# A nanobody against a DUF7273 domain protein

The target is a DUF7273 domain-containing protein from Caudoviricetes, the tailed phages, and the sequence used here may be a single domain of it. Its binding site is a largely helical surface that mixes nonpolar, polar and acidic side chains.

Target sequence: MTREEIAYELVTCAIVAGRDFGHHEYARALRTQAEACLLGEGSIDDYLDLLESAEGNLTPTGITASHR

Starting nanobody (VHH): DVQLVESGGGLVNPGGSLRLSCAASGRGSSANNMGWFRQAPGKEREFVVAITWPGSTKDAVSLEGRFTISRDNAKNTVYLQINSLRPEDTAVYYCASRRGPDDDGLEDEDSYDYWGQGTLVTVSS

This is the structural model for those sequences.
């Protein structure tokens, strides 16, 4: 994934975190990380680990969701 | 895969200060909420303080604000500053990690998935 693709997915997670789960501080932290990613700060691998964590933590239902 | 390593424990005089560190590493260590717990000889392990990934903190009211947590996300490290040390603060101090984003129950040791080995703080009586 490119930095742009990772940042887009992090922002998507931030929207879900804030609107669907009420985790407004977590959502703001995700947006901050997405911005840092686009600015070229930090390692791509660290942002990929963050994205994997965010997607797994924000599964919205009791349905067994596959994680990557 | 999360590994937590505490450091900074030792012998201190009453009224002194000490800073403990907890370095986190390994897969799944990103964006975690972190807590400090302690266990005195013959007592149950008890909650001290916690910090969320975004930076919000919760402390045990009984400790009168003498324990301050902070974090450095660039180093994936949390710190515990202990001030005005008393003999009853003698304990093994444990760092613990849990996944976000849920910030309910930060004081509940059963909500934490990963634990360090602990670092001993001894306050002379």
């Amino acid at each position: 994934m490119t930095r742009e693709e990772i940042a887009y997915e992090l922002v998507t997670c931030a929207i879900v975190a804030g609107r669907d789960f009420g985790h407004h501080e977590y959502a703001r932290a995700l947006r901050t990380q997405a911005e840092a990613c686009l600015l070229g700060e930090g390692s791509i691998d660290d942002y990929l680990d963050l994205l994997e964590s965010a997607e797994g933590n924000l599964t919205p239902t009791g349905i067994t969701a596959s994680h990557r | 895969d999360v590994q937590l390593v505490e450091s900074g424990g030792g012998l201190v005089n009453p009224g002194g200060s000490l800073r403990l560190s907890c370095a986190a590493s390994g897969r799944g260590s990103s964006a975690n909420n972190m807590g400090w717990f302690r266990q005195a000889p013959g007592k149950e392990r008890e909650f001290v303080v916690a910090i969320t990934w975004p930076g919000s903190t919760k402390d045990a009211v009984s400790l009168e604000g003498r324990f301050t947590i902070s974090r450095d996300n660039a180093k994936n490290t949390v710190y515990l500053q202990i001030n005005s040390l008393r003999p009853e603060d003698t304990a093994v101090y444990y760092c613990a990690s849990r996944r976000g984003p849920d910030d309910d129950g930060l004081e509940d040791e059963d909500s934490y998935d990963y634990w360090g080995q602990g670092t001993l703080v001894t306050v002379s009586s």

Residues are numbered sequentially along each chain, without an antibody numbering scheme. At the outset, binder R27 in CDR1 forms a salt bridge with target E52. In CDR2, W53 and P54 together cover target E25, Y26, A29, L30, Q33 and L50. In CDR3, R99 and the backbone of G100 hydrogen-bond to target N57, while P101 rests against target Y26, N57 and the loop residue H23.

All structures and binding effects described here are computed, not measured. Each mutant is made from, and compared with, the best design so far, called the incumbent.

Mutant 1. G28Q adds a polar side chain to a CDR1 glycine that has no lasting contact with the target. Predicted binding after G28Q is far weaker. No reliable bound arrangement emerges, perhaps because the loop needs the small size or backbone freedom of glycine.

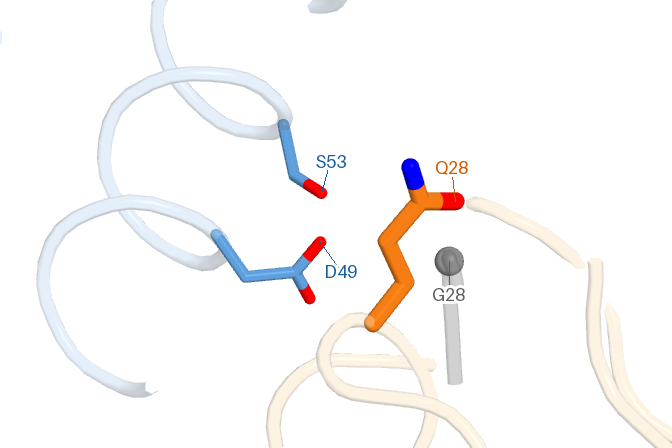
G28Q overlaid on the incumbent's pose, with the old residue in gray, the new in orange, and target D49 and S53 in blue. The close-ups each come from a single predicted structure, whose polar contacts are dashed; the description keeps to bonds found in a majority of the models.

Mutant 2. R27I + S29F makes CDR1 more hydrophobic, replacing the arginine paired with target E52 and a serine with no steady partner. The prediction is a far worse binder. Its placement is uncertain, and although losing the salt bridge is a plausible cause, the bulky phenylalanine may also contribute.

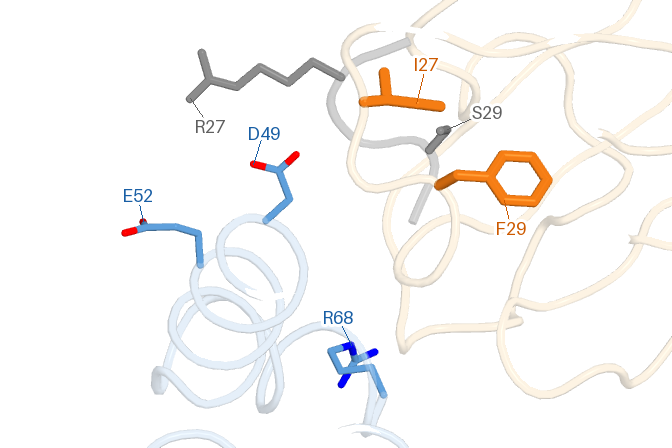
R27I + S29F with target D49, E52 and R68.

Mutant 3. A31G removes a CDR1 methyl group from a residue that only grazes target L50. In the computational screen, A31G is predicted to strengthen binding greatly, and this mutant becomes the incumbent. G31 itself merely brushes target Y26 and L50, but the backbone of binder G28, S29 and S30 now hydrogen-bonds to target D49. Glycine probably lets the loop settle around that carboxylate, a natural acceptor for backbone NH groups.

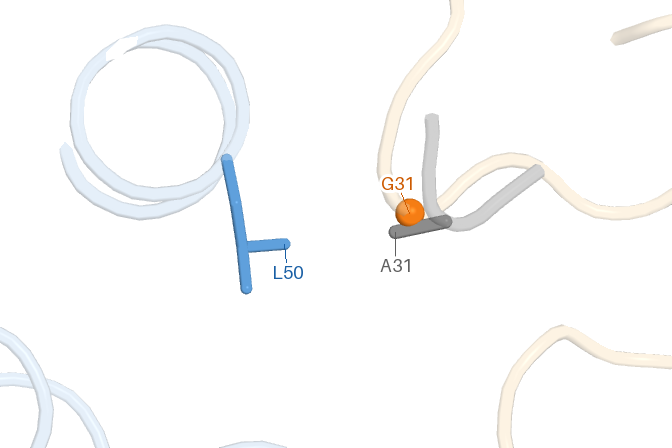
A31G with target L50.

Mutant 4. G28N + D103E replaces the glycine now bonded to target D49 and lengthens a CDR3 aspartate that has no regular contact. This variant shows a large loss of predicted affinity. Its geometry is unresolved, and mutant 1 makes G28N the likelier cause, though neither substitution is tested alone.

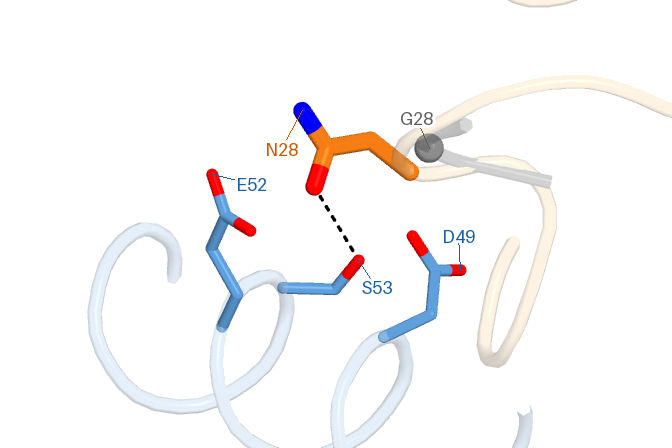
G28N with target D49, E52 and S53.

Mutant 5. G28E puts an acid at the same CDR1 position, whose backbone holds target D49. Binding after G28E is predicted to be much weaker, with no dependable model of the complex. Repulsion from target D49 and E52 may contribute, but neutral glutamine also fares badly, which points to the loss of glycine itself.

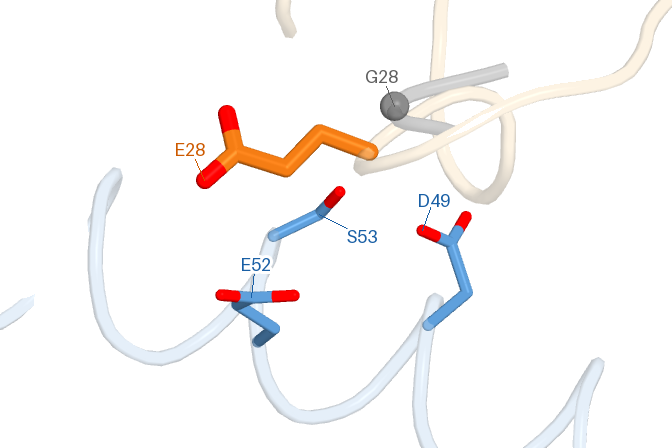
G28E with target D49, E52 and S53.

Mutant 6. G26Y installs an aromatic ring at a CDR1 glycine in marginal contact with target D49. The computed result is a far worse binder. No trustworthy contacts are available to explain it, although tyrosine may disturb the shape of the loop leading to that aspartate.

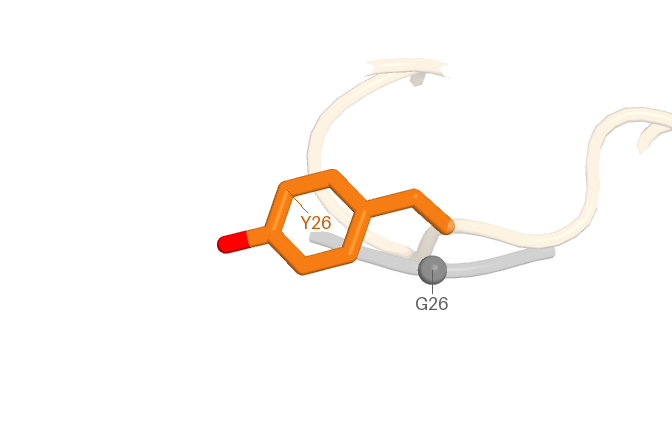
G26Y, with no target residue near enough to draw.

Mutant 7. R98Q removes the charge of a CDR3 arginine that makes no sustained target contact. The substitution is predicted to leave binding about unchanged, so the incumbent stays. Glutamine finds no partner either, suggesting that this charge matters little to recognition.

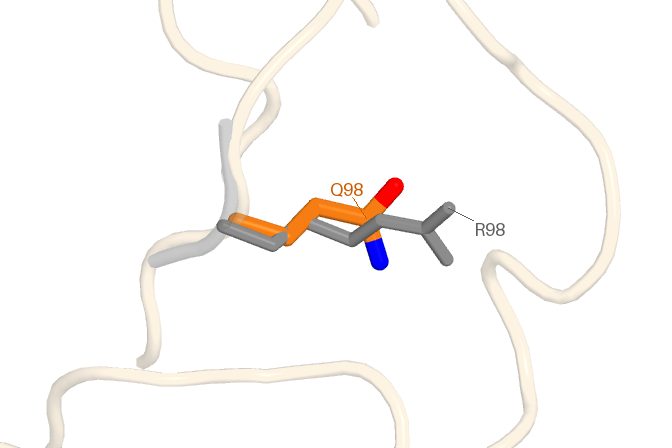
R98Q, with no target residue near enough to draw.

Mutant 8. S30Q + D104S changes both CDR1 and CDR3. Binder S30 lies against target D49 and L50 and bonds to D49 through backbone and hydroxyl, whereas D104 has no steady contact. The variant shows a predicted affinity gain and becomes the incumbent. Q30 gives up the side-chain bond but keeps the backbone one and extends its packing to target D46. S104 remains unengaged, so the longer reach of glutamine is the likelier explanation.

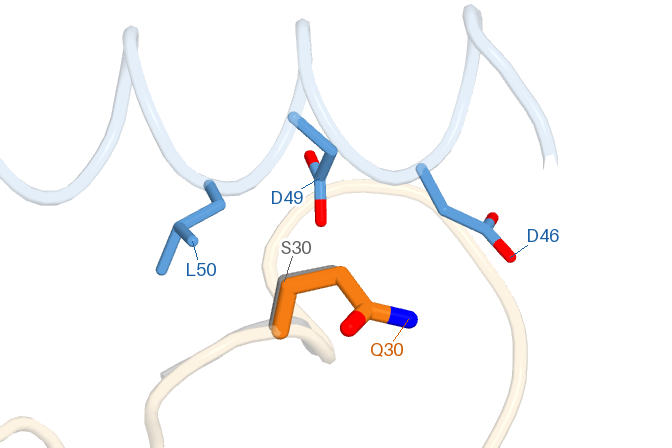
S30Q with target D46, D49 and L50.

Mutant 9. Q30S + G31V + P101V shortens the glutamine lying on target D46, D49 and L50. It also puts valine in place of both the glycine near target Y26 and L50 and the proline on target H23, Y26 and N57. Modelled binding after these substitutions is far weaker, and the nanobody has no well-defined position. Since even alanine is less favored than glycine at 31, valine plausibly crowds the loop, but its share cannot be separated.

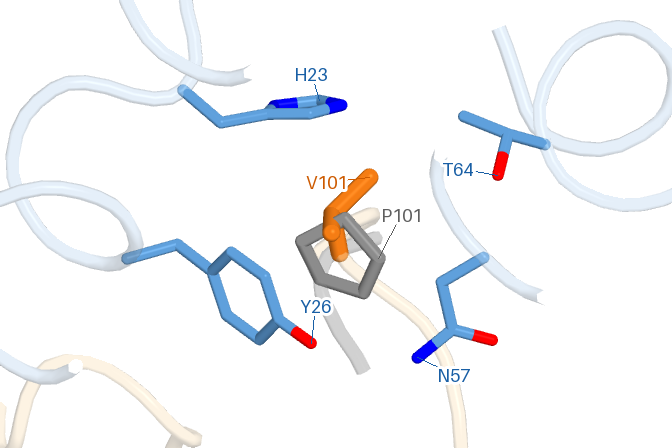
P101V overlaid on the incumbent's pose, with target H23, Y26, N57 and T64.

Mutant 10. P101S exchanges the CDR3 ring that rests on target H23, Y26 and N57 for a small polar residue. The prediction is a much worse binder. Serine still meets target Y26 and N57 and adds a backbone hydrogen bond to H23, but binder R99 loses its bond to target N57. In this version of CDR3, proline's rigidity may keep neighboring residues aligned.

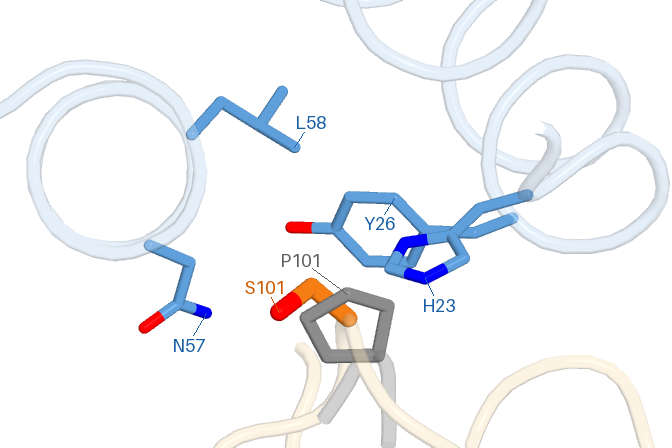
P101S with target H23, Y26, N57 and L58.

Mutant 11. Q30S alone reverts the glutamine that spans target D46, D49 and L50. In the screen, Q30S is predicted to weaken binding. Serine recovers its side-chain bond to target D49 but no longer reaches D46. With binder S104 held constant, the comparison supports a contribution from glutamine in mutant 8, probably through broader packing.

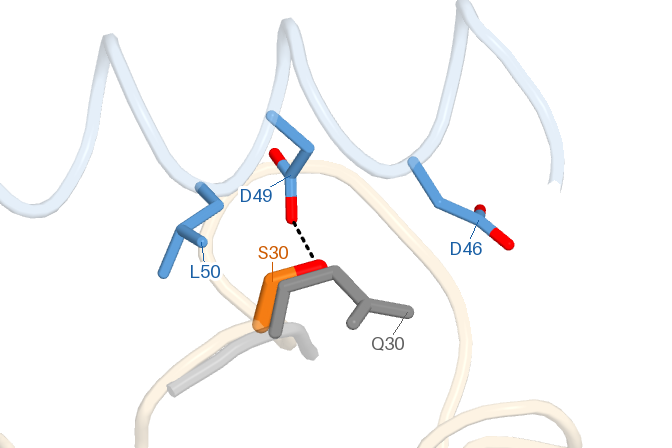
Q30S with target D46, D49 and L50.

Mutant 12. G31M + P101T + D102Y alters the glycine skimming target Y26 and L50, the proline on target H23, Y26 and N57, and a CDR3 aspartate against target H67. This variant suffers a large predicted affinity loss. It cannot be placed with confidence, and either added bulk at 31 or a reshaped CDR3 could be responsible.

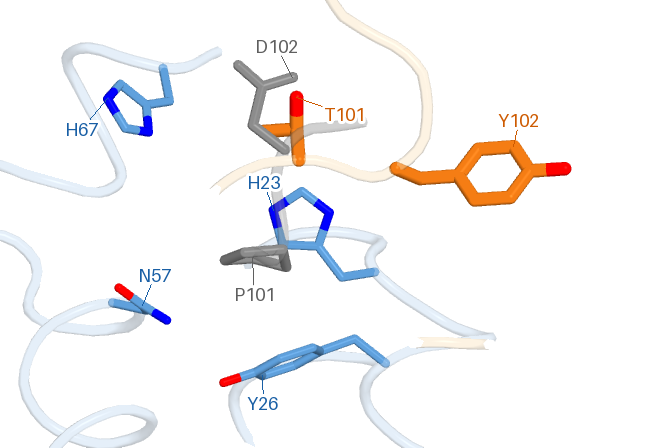
P101T + D102Y overlaid on the incumbent's pose, with target H23, Y26, N57 and H67.

Mutant 13. G28S + R99E + P101I replaces the glycine bonded to target D49, the arginine bonded to target N57, and the proline beside target H23, Y26 and N57. Binding afterward is expected to be far weaker, and no convincing complex results. Losing G28 fits the earlier pattern, while reversing the charge at 99 probably suits this acidic target poorly.

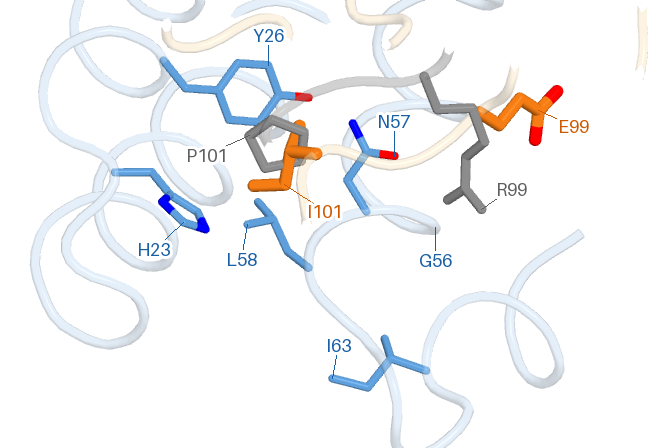
R99E + P101I with target residues including H23, Y26 and N57.

Mutant 14. G31R + R99N + P101Y brings a long cation to the position bordering target Y26 and L50, shortens the arginine that holds target N57, and swaps the proline on target H23, Y26 and N57 for tyrosine. The computed outcome is a far worse binder. Its contacts are uncertain, but any attraction between the new arginine and the acidic surface seems outweighed by crowding or by the CDR3 changes.

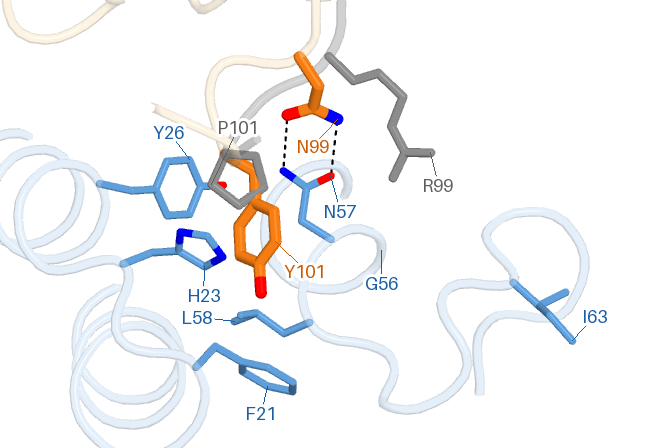
R99N + P101Y with target residues including F21, H23, Y26 and N57.

Mutant 15. G100Y + D102I places bulky residues in CDR3, where the glycine backbone bonds to target N57 and the aspartate touches target H67. The pair is predicted to weaken binding sharply, leaving no settled binding mode. Glycine may be what allows the backbone to approach that asparagine, though an effect of isoleucine is not excluded.

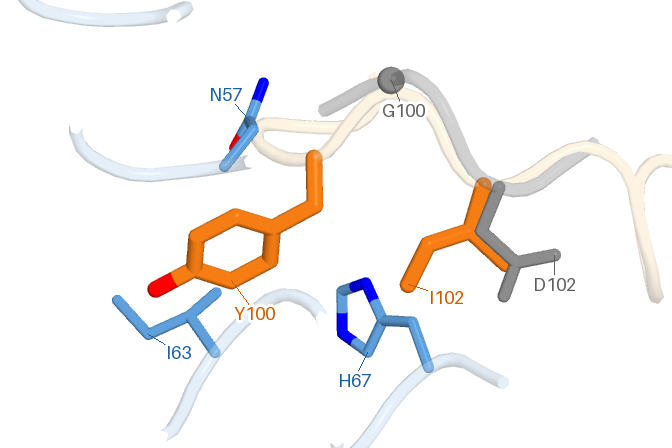
G100Y + D102I overlaid on the incumbent's pose, with target N57, I63 and H67.

Mutant 16. G28N + G31I + W53L changes the glycine bonded to target D49, the glycine near target Y26 and L50, and the CDR2 tryptophan spread over target Y26, A29, L30, Q33 and L50. The variant shows a steep loss of predicted affinity and no clear interface. Leucine is unlikely to cover that patch as an indole does, but the glycine substitutions could account for the result by themselves.

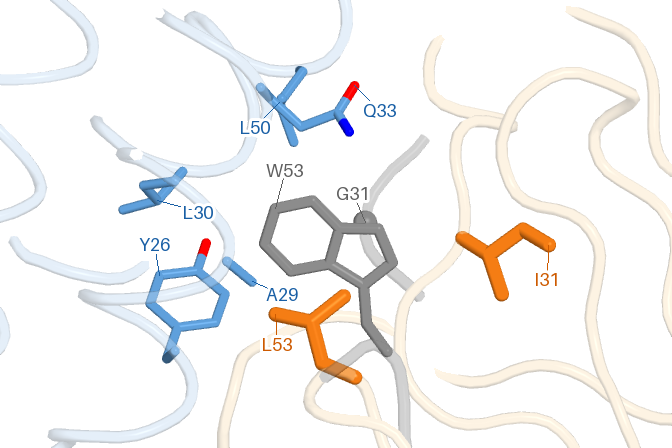
G31I + W53L overlaid on the incumbent's pose, with target Y26, A29, L30, Q33 and L50.

Mutant 17. P54I replaces the CDR2 proline that sits on target E25 and A29 and makes a backbone hydrogen bond to target R28. Predicted binding after P54I is far weaker, with no reliable geometry. Nonpolar character is apparently not enough here, and the ring may set the turn that presents binder W53.

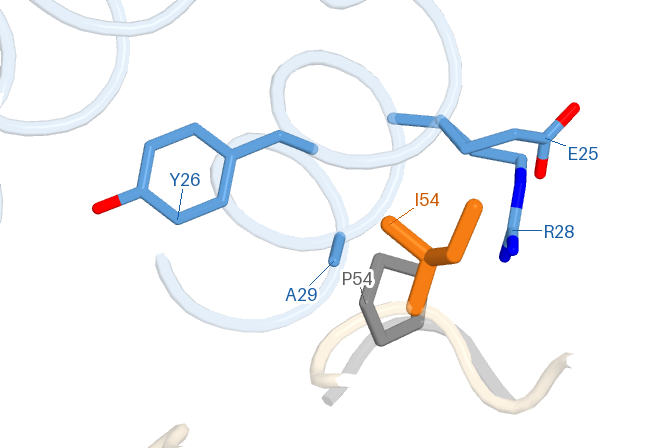
P54I with target E25, Y26, R28 and A29.

Mutant 18. Q30S + P101S puts serine in place of both the glutamine on target D46, D49 and L50 and the proline on target H23, Y26 and N57. The prediction is a much worse binder. S30 bonds to target D49 without reaching D46, and S101 bonds to target H23 while touching H23 and Y26. Binder R99 and G100 both lose their bonds to target N57, suggesting that CDR3 has slipped.

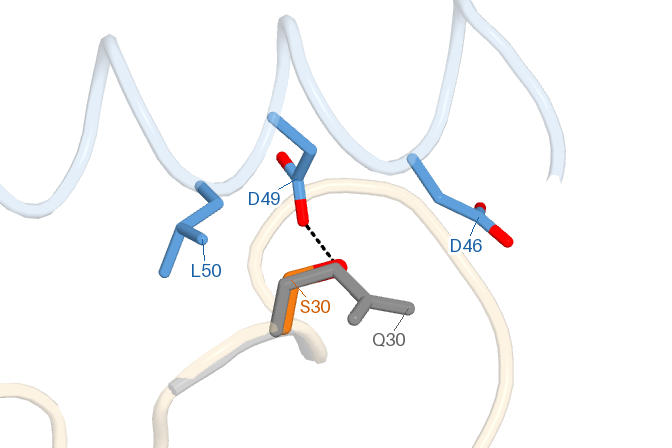
Q30S with target D46, D49 and L50.

Mutant 19. Q30S + P101S + S111G replaces the same glutamine and proline, along with a serine late in CDR3 that has no persistent target contact. In the screen, this combination is predicted to strengthen binding, and it becomes the incumbent. S30 behaves as in mutant 18, while S101 bonds to target H23 through both backbone and side chain. Binder R99 trades target N57 for the backbone of target S53, and G100 keeps its bond to N57. Binder D102 gains contact with target H23, as does binder P54 with target Y26. Only S111G distinguishes this mutant from mutant 18, so it accounts for the reversal in this background. Because G111 does not itself engage the target, it probably acts by letting CDR3 adopt a shape that suits serine at 101.

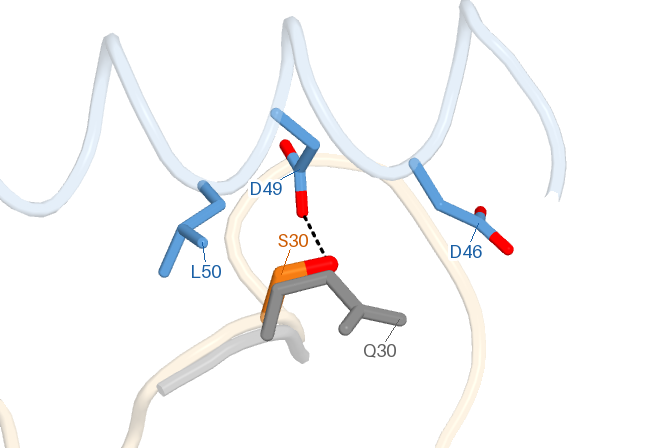
Q30S with target D46, D49 and L50.

The best design overall is mutant 19, which carries A31G + P101S + D104S + S111G relative to the start. It is predicted to bind far better than the starting nanobody, and its interface is modelled with confidence.

Final sequence: DVQLVESGGGLVNPGGSLRLSCAASGRGSSGNNMGWFRQAPGKEREFVVAITWPGSTKDAVSLEGRFTISRDNAKNTVYLQINSLRPEDTAVYYCASRRGSDDSGLEDEDGYDYWGQGTLVTVSS

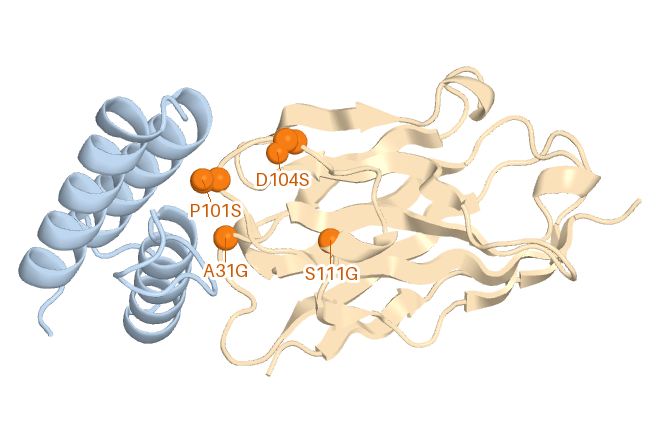
The final complex, with the target in pale blue, the binder in pale orange, and side chains that differ from the start as orange spheres.

Against this target, the predictions favor a CDR1 that offers the backbone of residues 28 to 30 to target D49, with glycine at 26, 28 and 31 and with R27 paired to target E52. Glutamine is preferred to serine at binder position 30 in a direct comparison, although it is untested with the final CDR3. In CDR2, they favor keeping the broad aromatic W53 and the rigid P54 over the patch around target Y26 and A29, with binder S56 hydrogen-bonding to target E25.

In CDR3, the favored arrangement has R99 and G100 bonding to the helix that bears target S53 and N57. Binder position 101 faces target H23 and Y26 and takes proline, or serine when G111 accompanies it. The predictions argue against adding side chains to the CDR1 glycines, replacing P54, or introducing P101S without S111G. Bulky replacements at 100 to 102 and removal of R27, W53 or R99 also look unfavorable, though that evidence comes only from combined substitutions.